Side-chain edits in a minibinder for a Fis-like protein

The target is a putative Fis-like DNA-binding protein from Legionellales: MTTIGNEAGDTTSSLAASVTQSVQKYFTELKGTDPVDLYQFVLEEIETPLFRAVMEHCKYNQSRAAIMLGISRGTLRTKLRRYFDDKYVGTRD

The starting design is a minibinder of 65 residues: SSSERLERFIATLRRLISALRELTKIVEKIAKESDNKEELEKLAKEIKEVIEALKKIVEELEAAS

The two are predicted to dock like this:
């Protein structure tokens, strides 16, 4: 039984806990792995809920979502495929 | 080398902190325009907590180096 359950009342953000644990684990292991993989992992954890919320707000219009996010439509399409597979394929304005 | 790997790790965390600060600005801007303001404000708060946790890790690593 881990002690993490004892701090359930201190769960103001499960995202922060997950990222912190991943970063600490990555550092503790220090296996010579390029930290670029860590960067992408953490960025994806944050961008996934953000992009989901923005797509819902824009009623699945990728052009509107890209403008709101301040990125190109091509960049958004690439990230949507990476984070959500085919969920948003064909959801254009 | 071990020292070079640590320095790259710290640099990666600083890049991540910078990227997350920019995302926070975007989330807060969108929250002002959205009917889903409460959810987006919660997300912005969560991102800020991640930033603070990462900053603490960076500070500890730099103090130990």
């Amino acid at each position: 039984m881990t002690t993490i359950g004892n701090e359930a009342g201190d769960t103001t953000s499960s995202l922060a806990a997950s990222v912190t644990q991943s970063v600490q684990k990555y550092f503790t292991e220090l296996k010579g792995t390029d930290p670029v993989d860590l960067y992408q992992f953490v960025l994806e954890e944050i961008e996934t809920p953000l992009f989901r919320a923005v797509m819902e707000h824009c009623k699945y219009n990728q052009s509107r979502a890209a403008i709101m996010l301040g990125i190109s439509r091509g960049t958004l399409r690439t990230k949507l495929r990476r984070y959500f597979d085919d969920k948003y394929v064909g959801t254009r304005d | 080398s071990s020292s070079e790997r640590l320095e790259r790790f710290i640099a990666t965390l600083r890049r991540l902190i910078s990227a997350l600060r920019e995302l926070t600005k975007i989330v807060e801007k969108i929250a002002k325009e959205s009917d889903n303001k409460e959810e987006l404000e919660k997300l912005a708060k969560e991102i800020k907590e991640v930033i603070e946790a990462l900053k603490k890790i960076v500070e500890e690593l730099e103090a130990a180096s």

The site is mostly helical and largely nonpolar. The binder's first helix runs from target Tyr26 and Phe27, past target Tyr39, Val42, Ile46 and Leu50, to target Met68 and Leu69. The loop that follows meets target His57, and the second helix returns over target Pro49, Ala16, Val19 and Val23. All structures and effects on binding described here are computed, and none has been measured. Each mutant is made from, and compared with, the best design so far, called the incumbent. Edits are always to the binder.

The first mutant is Leu6Met + Ile30Leu, at opposite ends of the first helix. Binder Leu6 grazes target Phe27, and binder Ile30 rests on target Met68. The mutant ranks about level with the start, which remains the incumbent. The methionine lies against target Phe27 and the leucine keeps the contact with target Met68, so these similar nonpolar side chains appear interchangeable.

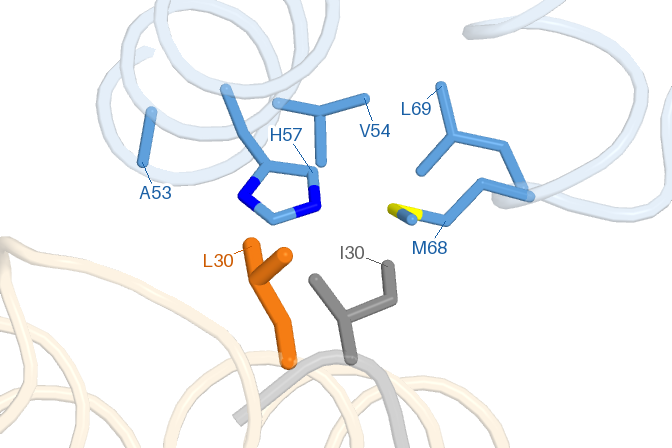
Ile30Leu near target His57, Met68 and Leu69, with the old side chain in gray, the new one in orange and target residues in blue. Throughout, dashed lines are the polar contacts of just the one model drawn; the text goes by what most predictions agree on, which may be fewer bonds.

Leu6Met alone isolates the edit at the fringe of target Phe27. The modelled interaction is essentially unchanged. Methionine again makes fuller contact with the ring, which shows that a closer contact need not improve the ranking.

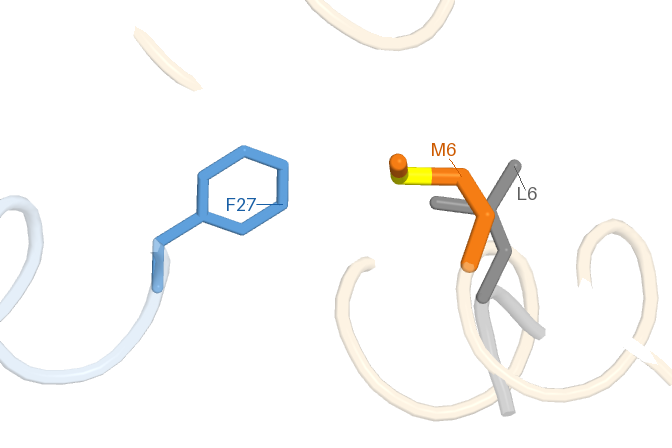
Leu6Met beside target Phe27.

Thr12Phe + Arg15Asn alters neighboring turns of the first helix, where the threonine touches target Pro35 and Tyr39 and the arginine lies along the same tyrosine. This mutant ranks about the same as the incumbent. Phenylalanine additionally reaches target Leu38, and binder Leu23 settles on target Ile46, but asparagine finds no lasting partner. The gains and the loss may cancel.

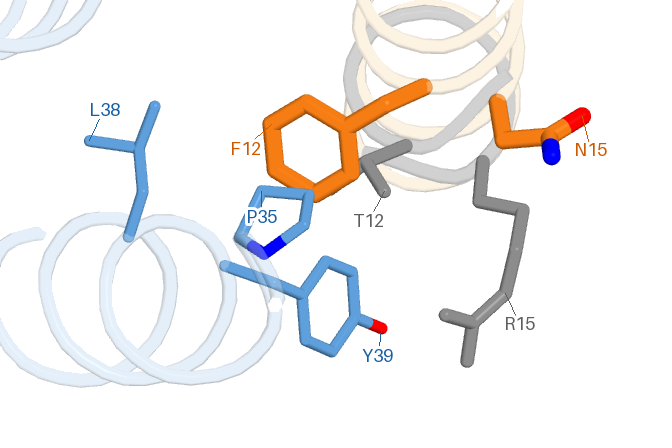
Thr12Phe + Arg15Asn with target Pro35, Leu38 and Tyr39.

Leu6Trp + Ile47Val enlarges the residue bordering target Phe27 and trims a second-helix residue that sits on target Ile46. Predicted binding hardly moves. Tryptophan leans on the phenylalanine and valine still reaches the isoleucine, suggesting some freedom of size at both positions.

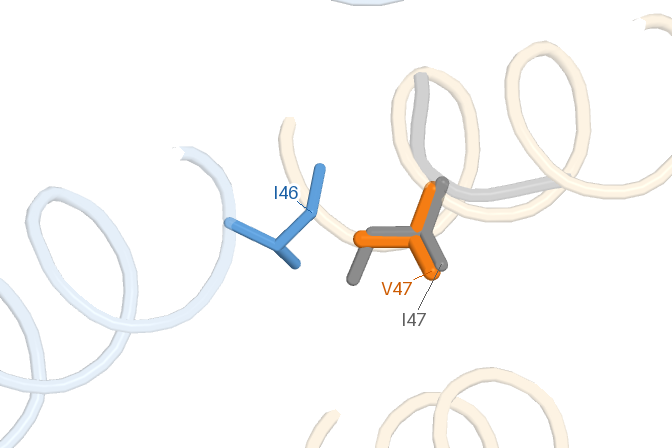
Ile47Val beside target Ile46.

In Leu20Trp + Leu61Asp, the edited leucines lie on target Ile46 and, near the end of the second helix, target Phe27. The mutant is expected to be a weaker binder and is dropped. It cannot be placed reliably on the target, so its contacts are unknown. Tryptophan may crowd the middle of the interface, and a charged aspartate is a poor cover for an aromatic ring, but either edit or both could be responsible.

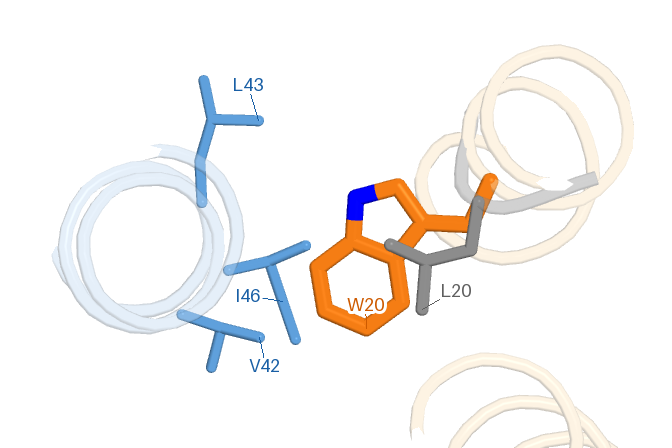
Leu20Trp with target Val42, Leu43 and Ile46.

Leu23Val + Ile47Val shortens a side chain on each helix. Binder Leu23 brushes target Leu43, Ile46, Glu47 and Leu50, while binder Ile47 presses on target Ile46. The ranking holds steady. Both valines touch target Ile46 only lightly, so a little lost bulk seems tolerable here, though it brings no benefit.

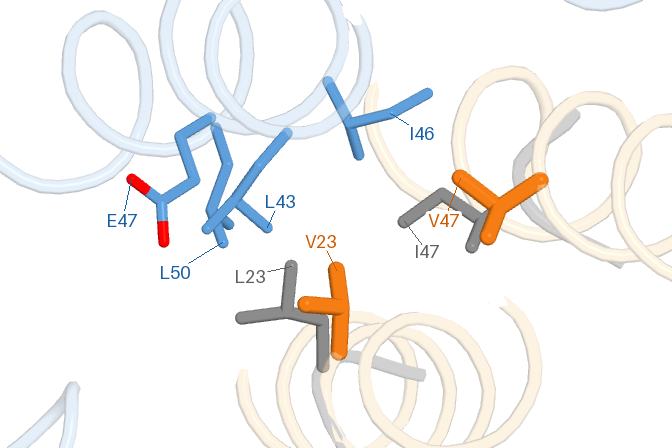
Leu23Val + Ile47Val with target Leu43, Ile46, Glu47 and Leu50.

Leu6Lys + Lys45Glu puts a charge at the edge of target Phe27 and reverses one at a second-helix position with no stable target contact. The modelled interaction is about as strong as before. Neither new residue engages the target, while binder Phe9 picks up target Val23. Since leucine, methionine, tryptophan and lysine fare alike, binder position 6 probably contributes little.

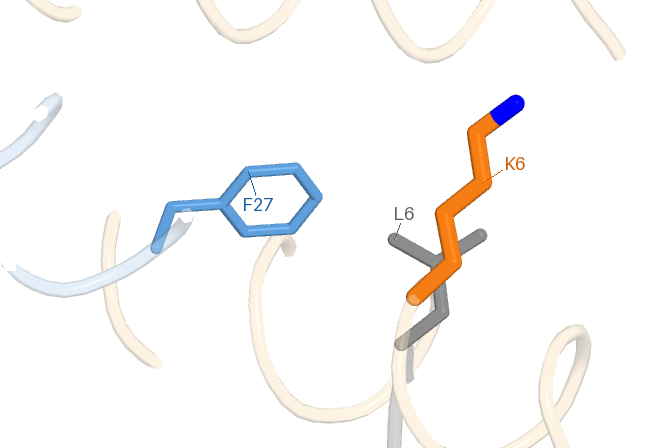
Leu6Lys near target Phe27.

Next comes Leu16Arg + Leu40Phe. Binder Leu16, in the first helix, nestles against target Tyr39 and Val42, and binder Leu40, in the second, just reaches target Ala53. The mutant ranks worse, and no dependable arrangement of the complex emerges. A plausible cause is the cost of burying arginine's charge against a nonpolar surface, although the larger phenylalanine may share the blame.

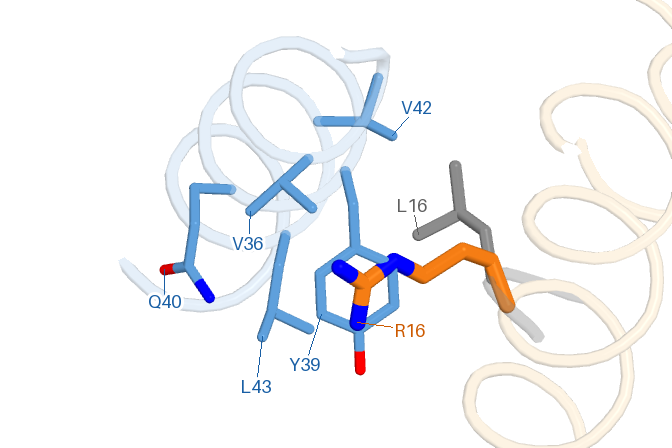
Leu16Arg, laid onto the earlier design's pose, with target Tyr39, Val42 and Leu43.

Ala19Thr changes a small first-helix residue in glancing contact with target Tyr39. The modelled interaction gets stronger, and this mutant becomes the incumbent. The threonine forms a hydrogen bond to the tyrosine, and farther off binder Asn36 gains one to the backbone of target Ala53. As the only edit, threonine earns the credit, probably because it offers a polar partner to the tyrosine and fills a little more space than alanine.

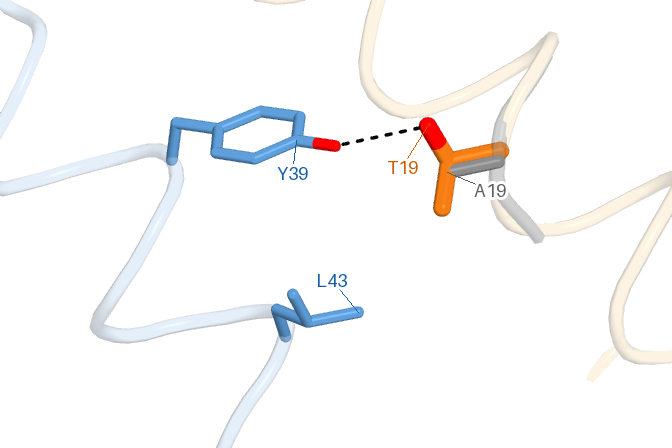
Ala19Thr with target Tyr39 and Leu43.

With binder Thr19 carried forward, Arg8Tyr + Val27Ile edits first-helix residues that skim target Pro35 and rest on target Leu50, respectively. The result is a near tie, and neither edit is kept. Tyrosine covers the proline and hydrogen-bonds to target Asp34, while isoleucine stays on the leucine. Binder Arg5 also bonds to the backbone of target Leu30. The contacts do not explain why these additions bring no gain.

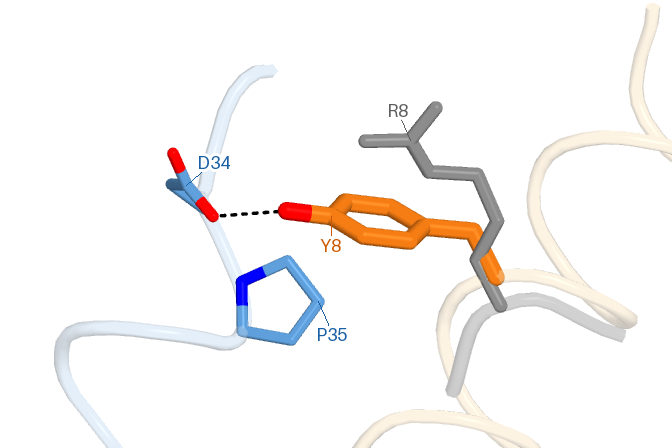
Arg8Tyr with target Asp34 and Pro35.

Phe9Leu + Leu23Ile replaces a first-helix ring lying against target Phe27 and Leu38, along with the leucine loosely adjoining target Ile46. Expected binding stays much the same. The new leucine contacts target Tyr26 and Phe27, and the isoleucine sits more firmly on target Ile46, while a hydrogen bond from binder Glu49 to target Ser13 disappears. An aromatic ring seems dispensable at binder position 9, at least in this pairing.

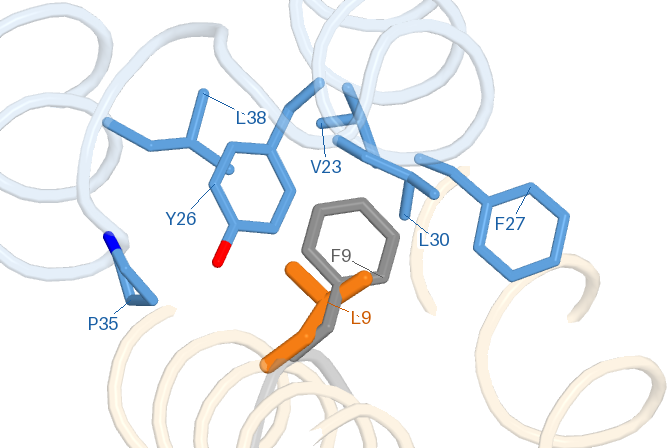
Phe9Leu among target Tyr26, Phe27, Leu30 and Leu38.

Glu39Asn + Glu46Gly removes two acids from the second helix. The first lies near the like charge of target Glu56, and the second rests on target Ser13. The modelled interaction gets weaker. Asparagine has no steady partner, glycine scarcely reaches target Thr12 and Ala16, and hydrogen bonds to target Ser13, Ala53 and His57 are lost. Any relief of repulsion is perhaps outweighed by glycine, which gives up side-chain packing and tends to destabilize helices.

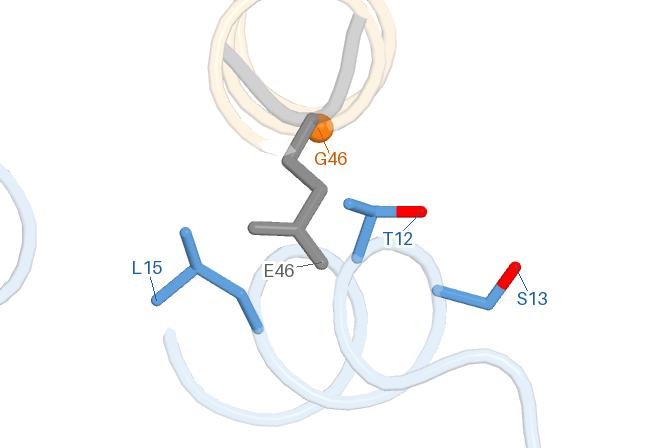
Glu46Gly with target Thr12, Ser13 and Leu15.

Val50Arg changes a second-helix residue seated among target Leu15, Ala16 and Val19. This mutant ranks far worse. Arginine keeps target Val19 and extends to target Ile46, but leaves the valine's other partners, and hydrogen bonds to target Ser13 and Ala53 vanish elsewhere. The likely reason is that a compact nonpolar patch can neither house the long side chain nor compensate its charge.

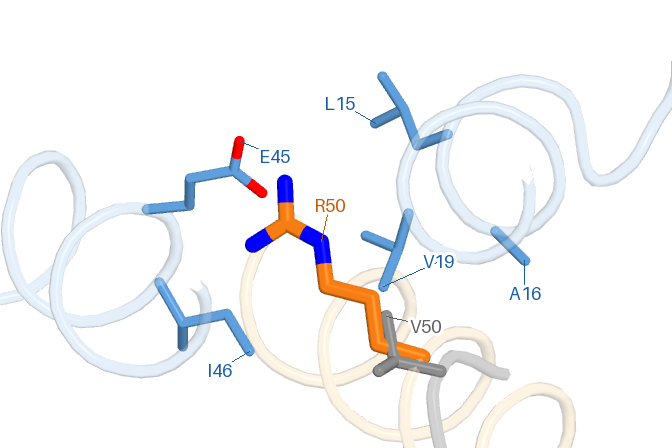
Val50Arg with target Leu15, Ala16, Val19 and Ile46.

Glu46Phe + Ile47Leu edits adjacent residues that contact target Ser13 and Ile46, respectively. The mutant is expected to be a much weaker binder, and its position on the target is too uncertain to read contacts from. Both mutants lacking binder Glu46 have lost ground, which suggests that glutamate suits this partly polar edge. Neither isolates that edit, however, and leucine could fit badly at binder position 47 even though valine is tolerated.

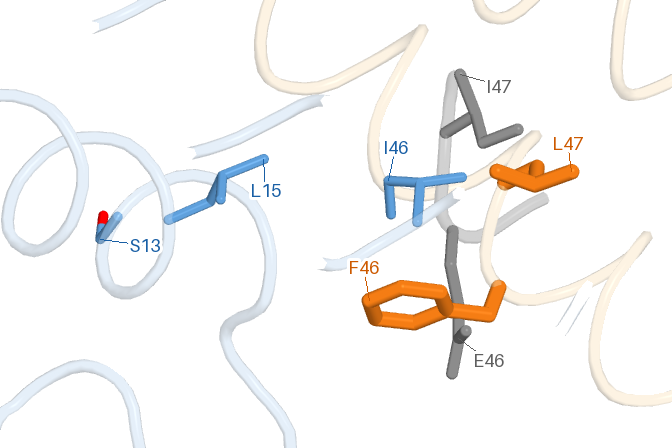
Glu46Phe + Ile47Leu with target Ser13, Leu15 and Ile46.

Val27Trp enlarges the first-helix residue on target Leu50. It ranks worse than the incumbent. Tryptophan spans target Pro49 and Leu50, and its neighbors shift: binder Ile30 takes over target His57 from binder Ser34, and binder Asn36 loses its bond to target Ala53. Because isoleucine was tolerated here, the large ring probably disturbs the seating of the nearby loop.

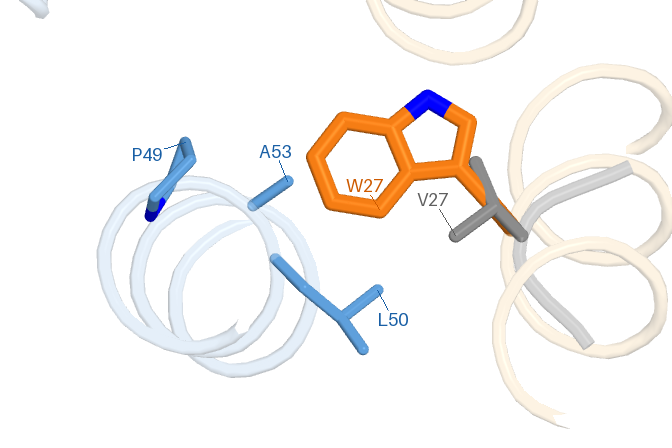
Val27Trp with target Pro49, Leu50 and Ala53.

Thr19Lys + Leu43Phe replaces the hydrogen-bond partner of target Tyr39 and a second-helix leucine lying on target Pro49 and Leu50. There is no appreciable change in rank, so the incumbent stands. Lysine lies along target Leu43 and phenylalanine keeps the old leucine's partners, while binder Val27 leaves target Leu50. The bond to the tyrosine thus appears replaceable, perhaps by extra packing from either new side chain.

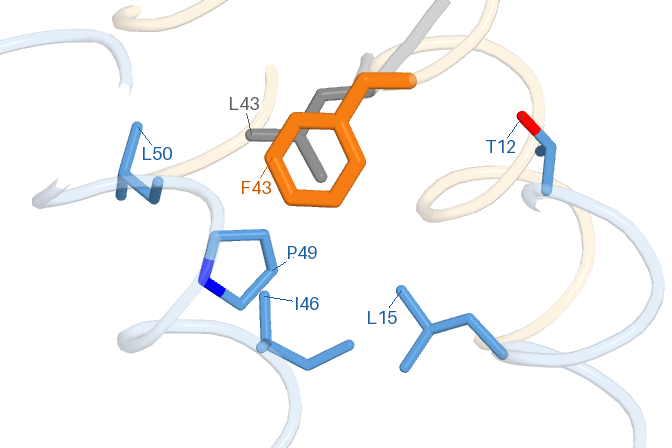
Binder Leu43Phe with target Ile46, Pro49 and Leu50.

Ile26Thr + Ser34Val changes a first-helix residue resting on target Leu69 and a loop residue that both touches and hydrogen-bonds to target His57. The mutant ranks better, and both edits pass into the new incumbent. Threonine only grazes the leucine, valine lies against the histidine without a hydrogen bond, and binder Asn36 loses its bond to target Ala53. The contacts alone do not account for the gain. Valine may cover the histidine ring better, but the two edits are not tested apart.

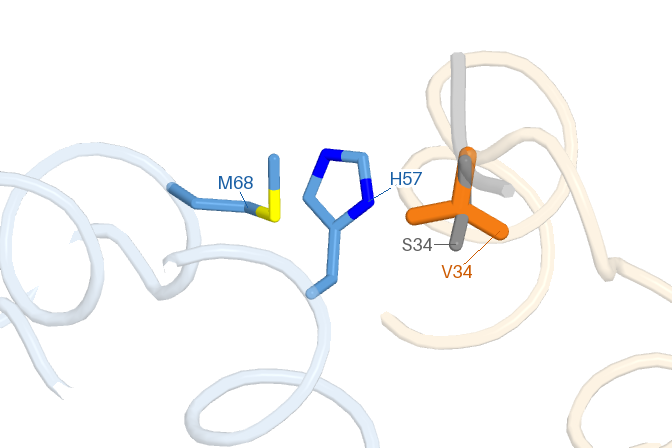
Ser34Val with target His57 and Met68.

In Lys29Arg + Ile57Met, the first-helix lysine has no persistent target contact and the second-helix isoleucine sits on target Val23. This mutant is expected to be a stronger binder and takes over as incumbent. Arginine hydrogen-bonds to the backbone of target Met68, and methionine reaches target Gln24 as well as Val23. Elsewhere, binder Thr12 gains contact with target Tyr39 and binder Leu13 leaves target Val23. Longer reach may help at either edited position, so the credit belongs to the pair.

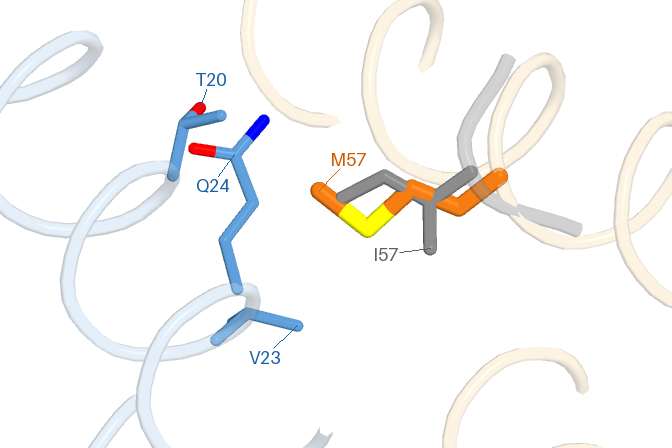
Ile57Met with target Thr20, Val23 and Gln24.

Glu49His replaces the second-helix glutamate that hydrogen-bonds to target Ser13. The modelled interaction changes little, and the edit is not retained. Histidine merely brushes target Ala16, but binder Glu46 gains a hydrogen bond to that alanine's backbone, which may make up for the lost one.

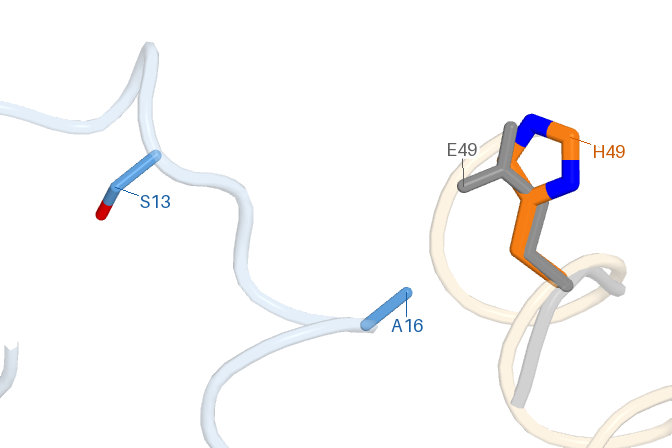
Glu49His with target Ser13 and Ala16.

The best design overall carries Ala19Thr + Ile26Thr + Lys29Arg + Ser34Val + Ile57Met. It ranks far better than the start, and its interface is predicted with confidence. Its sequence is: SSSERLERFIATLRRLISTLRELTKTVERIAKEVDNKEELEKLAKEIKEVIEALKKMVEELEAAS

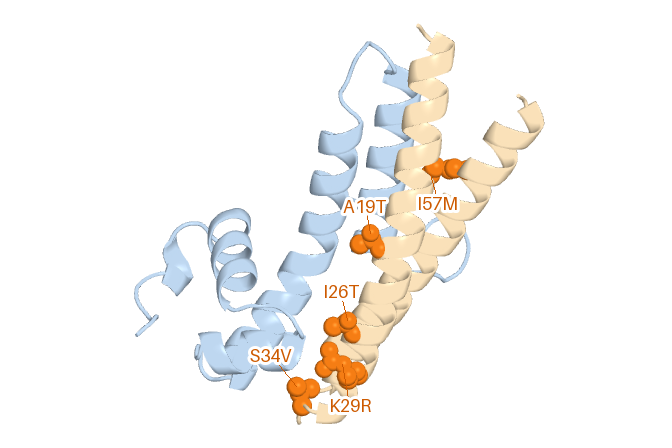
The final complex, with the target in pale blue, the binder in pale orange and side chains that differ from the start as orange spheres.

For this target, the predictions favor a continuous nonpolar face across both binder helices. Binder Phe9 and Leu61 cover target Phe27, binder Leu16 meets target Tyr39 and Val42, binder Leu20, Leu23 and Ile47 surround target Ile46, and binder Val27 and Leu43 cover target Leu50. Modest nonpolar exchanges are mostly neutral. The clearest preferences are for a compact nonpolar residue over arginine at binder position 50, facing target Ala16 and Val19, and over tryptophan at binder position 27.

Around that face, the predictions favor threonine over alanine at binder position 19, beside target Tyr39. They also favor two pairs whose members remain untested alone: binder Thr26 with Val34, near target Leu69 and His57, and binder Arg29 with Met57, reaching the backbone of target Met68 and target Gln24. On evidence from paired edits, it is prudent to keep binder Glu46 and to avoid charge at binder positions 16 and 61 or a large ring at position 20. Added contacts often leave the ranking unchanged, so side chains are better chosen to match the local space and polarity than simply to touch more of the target.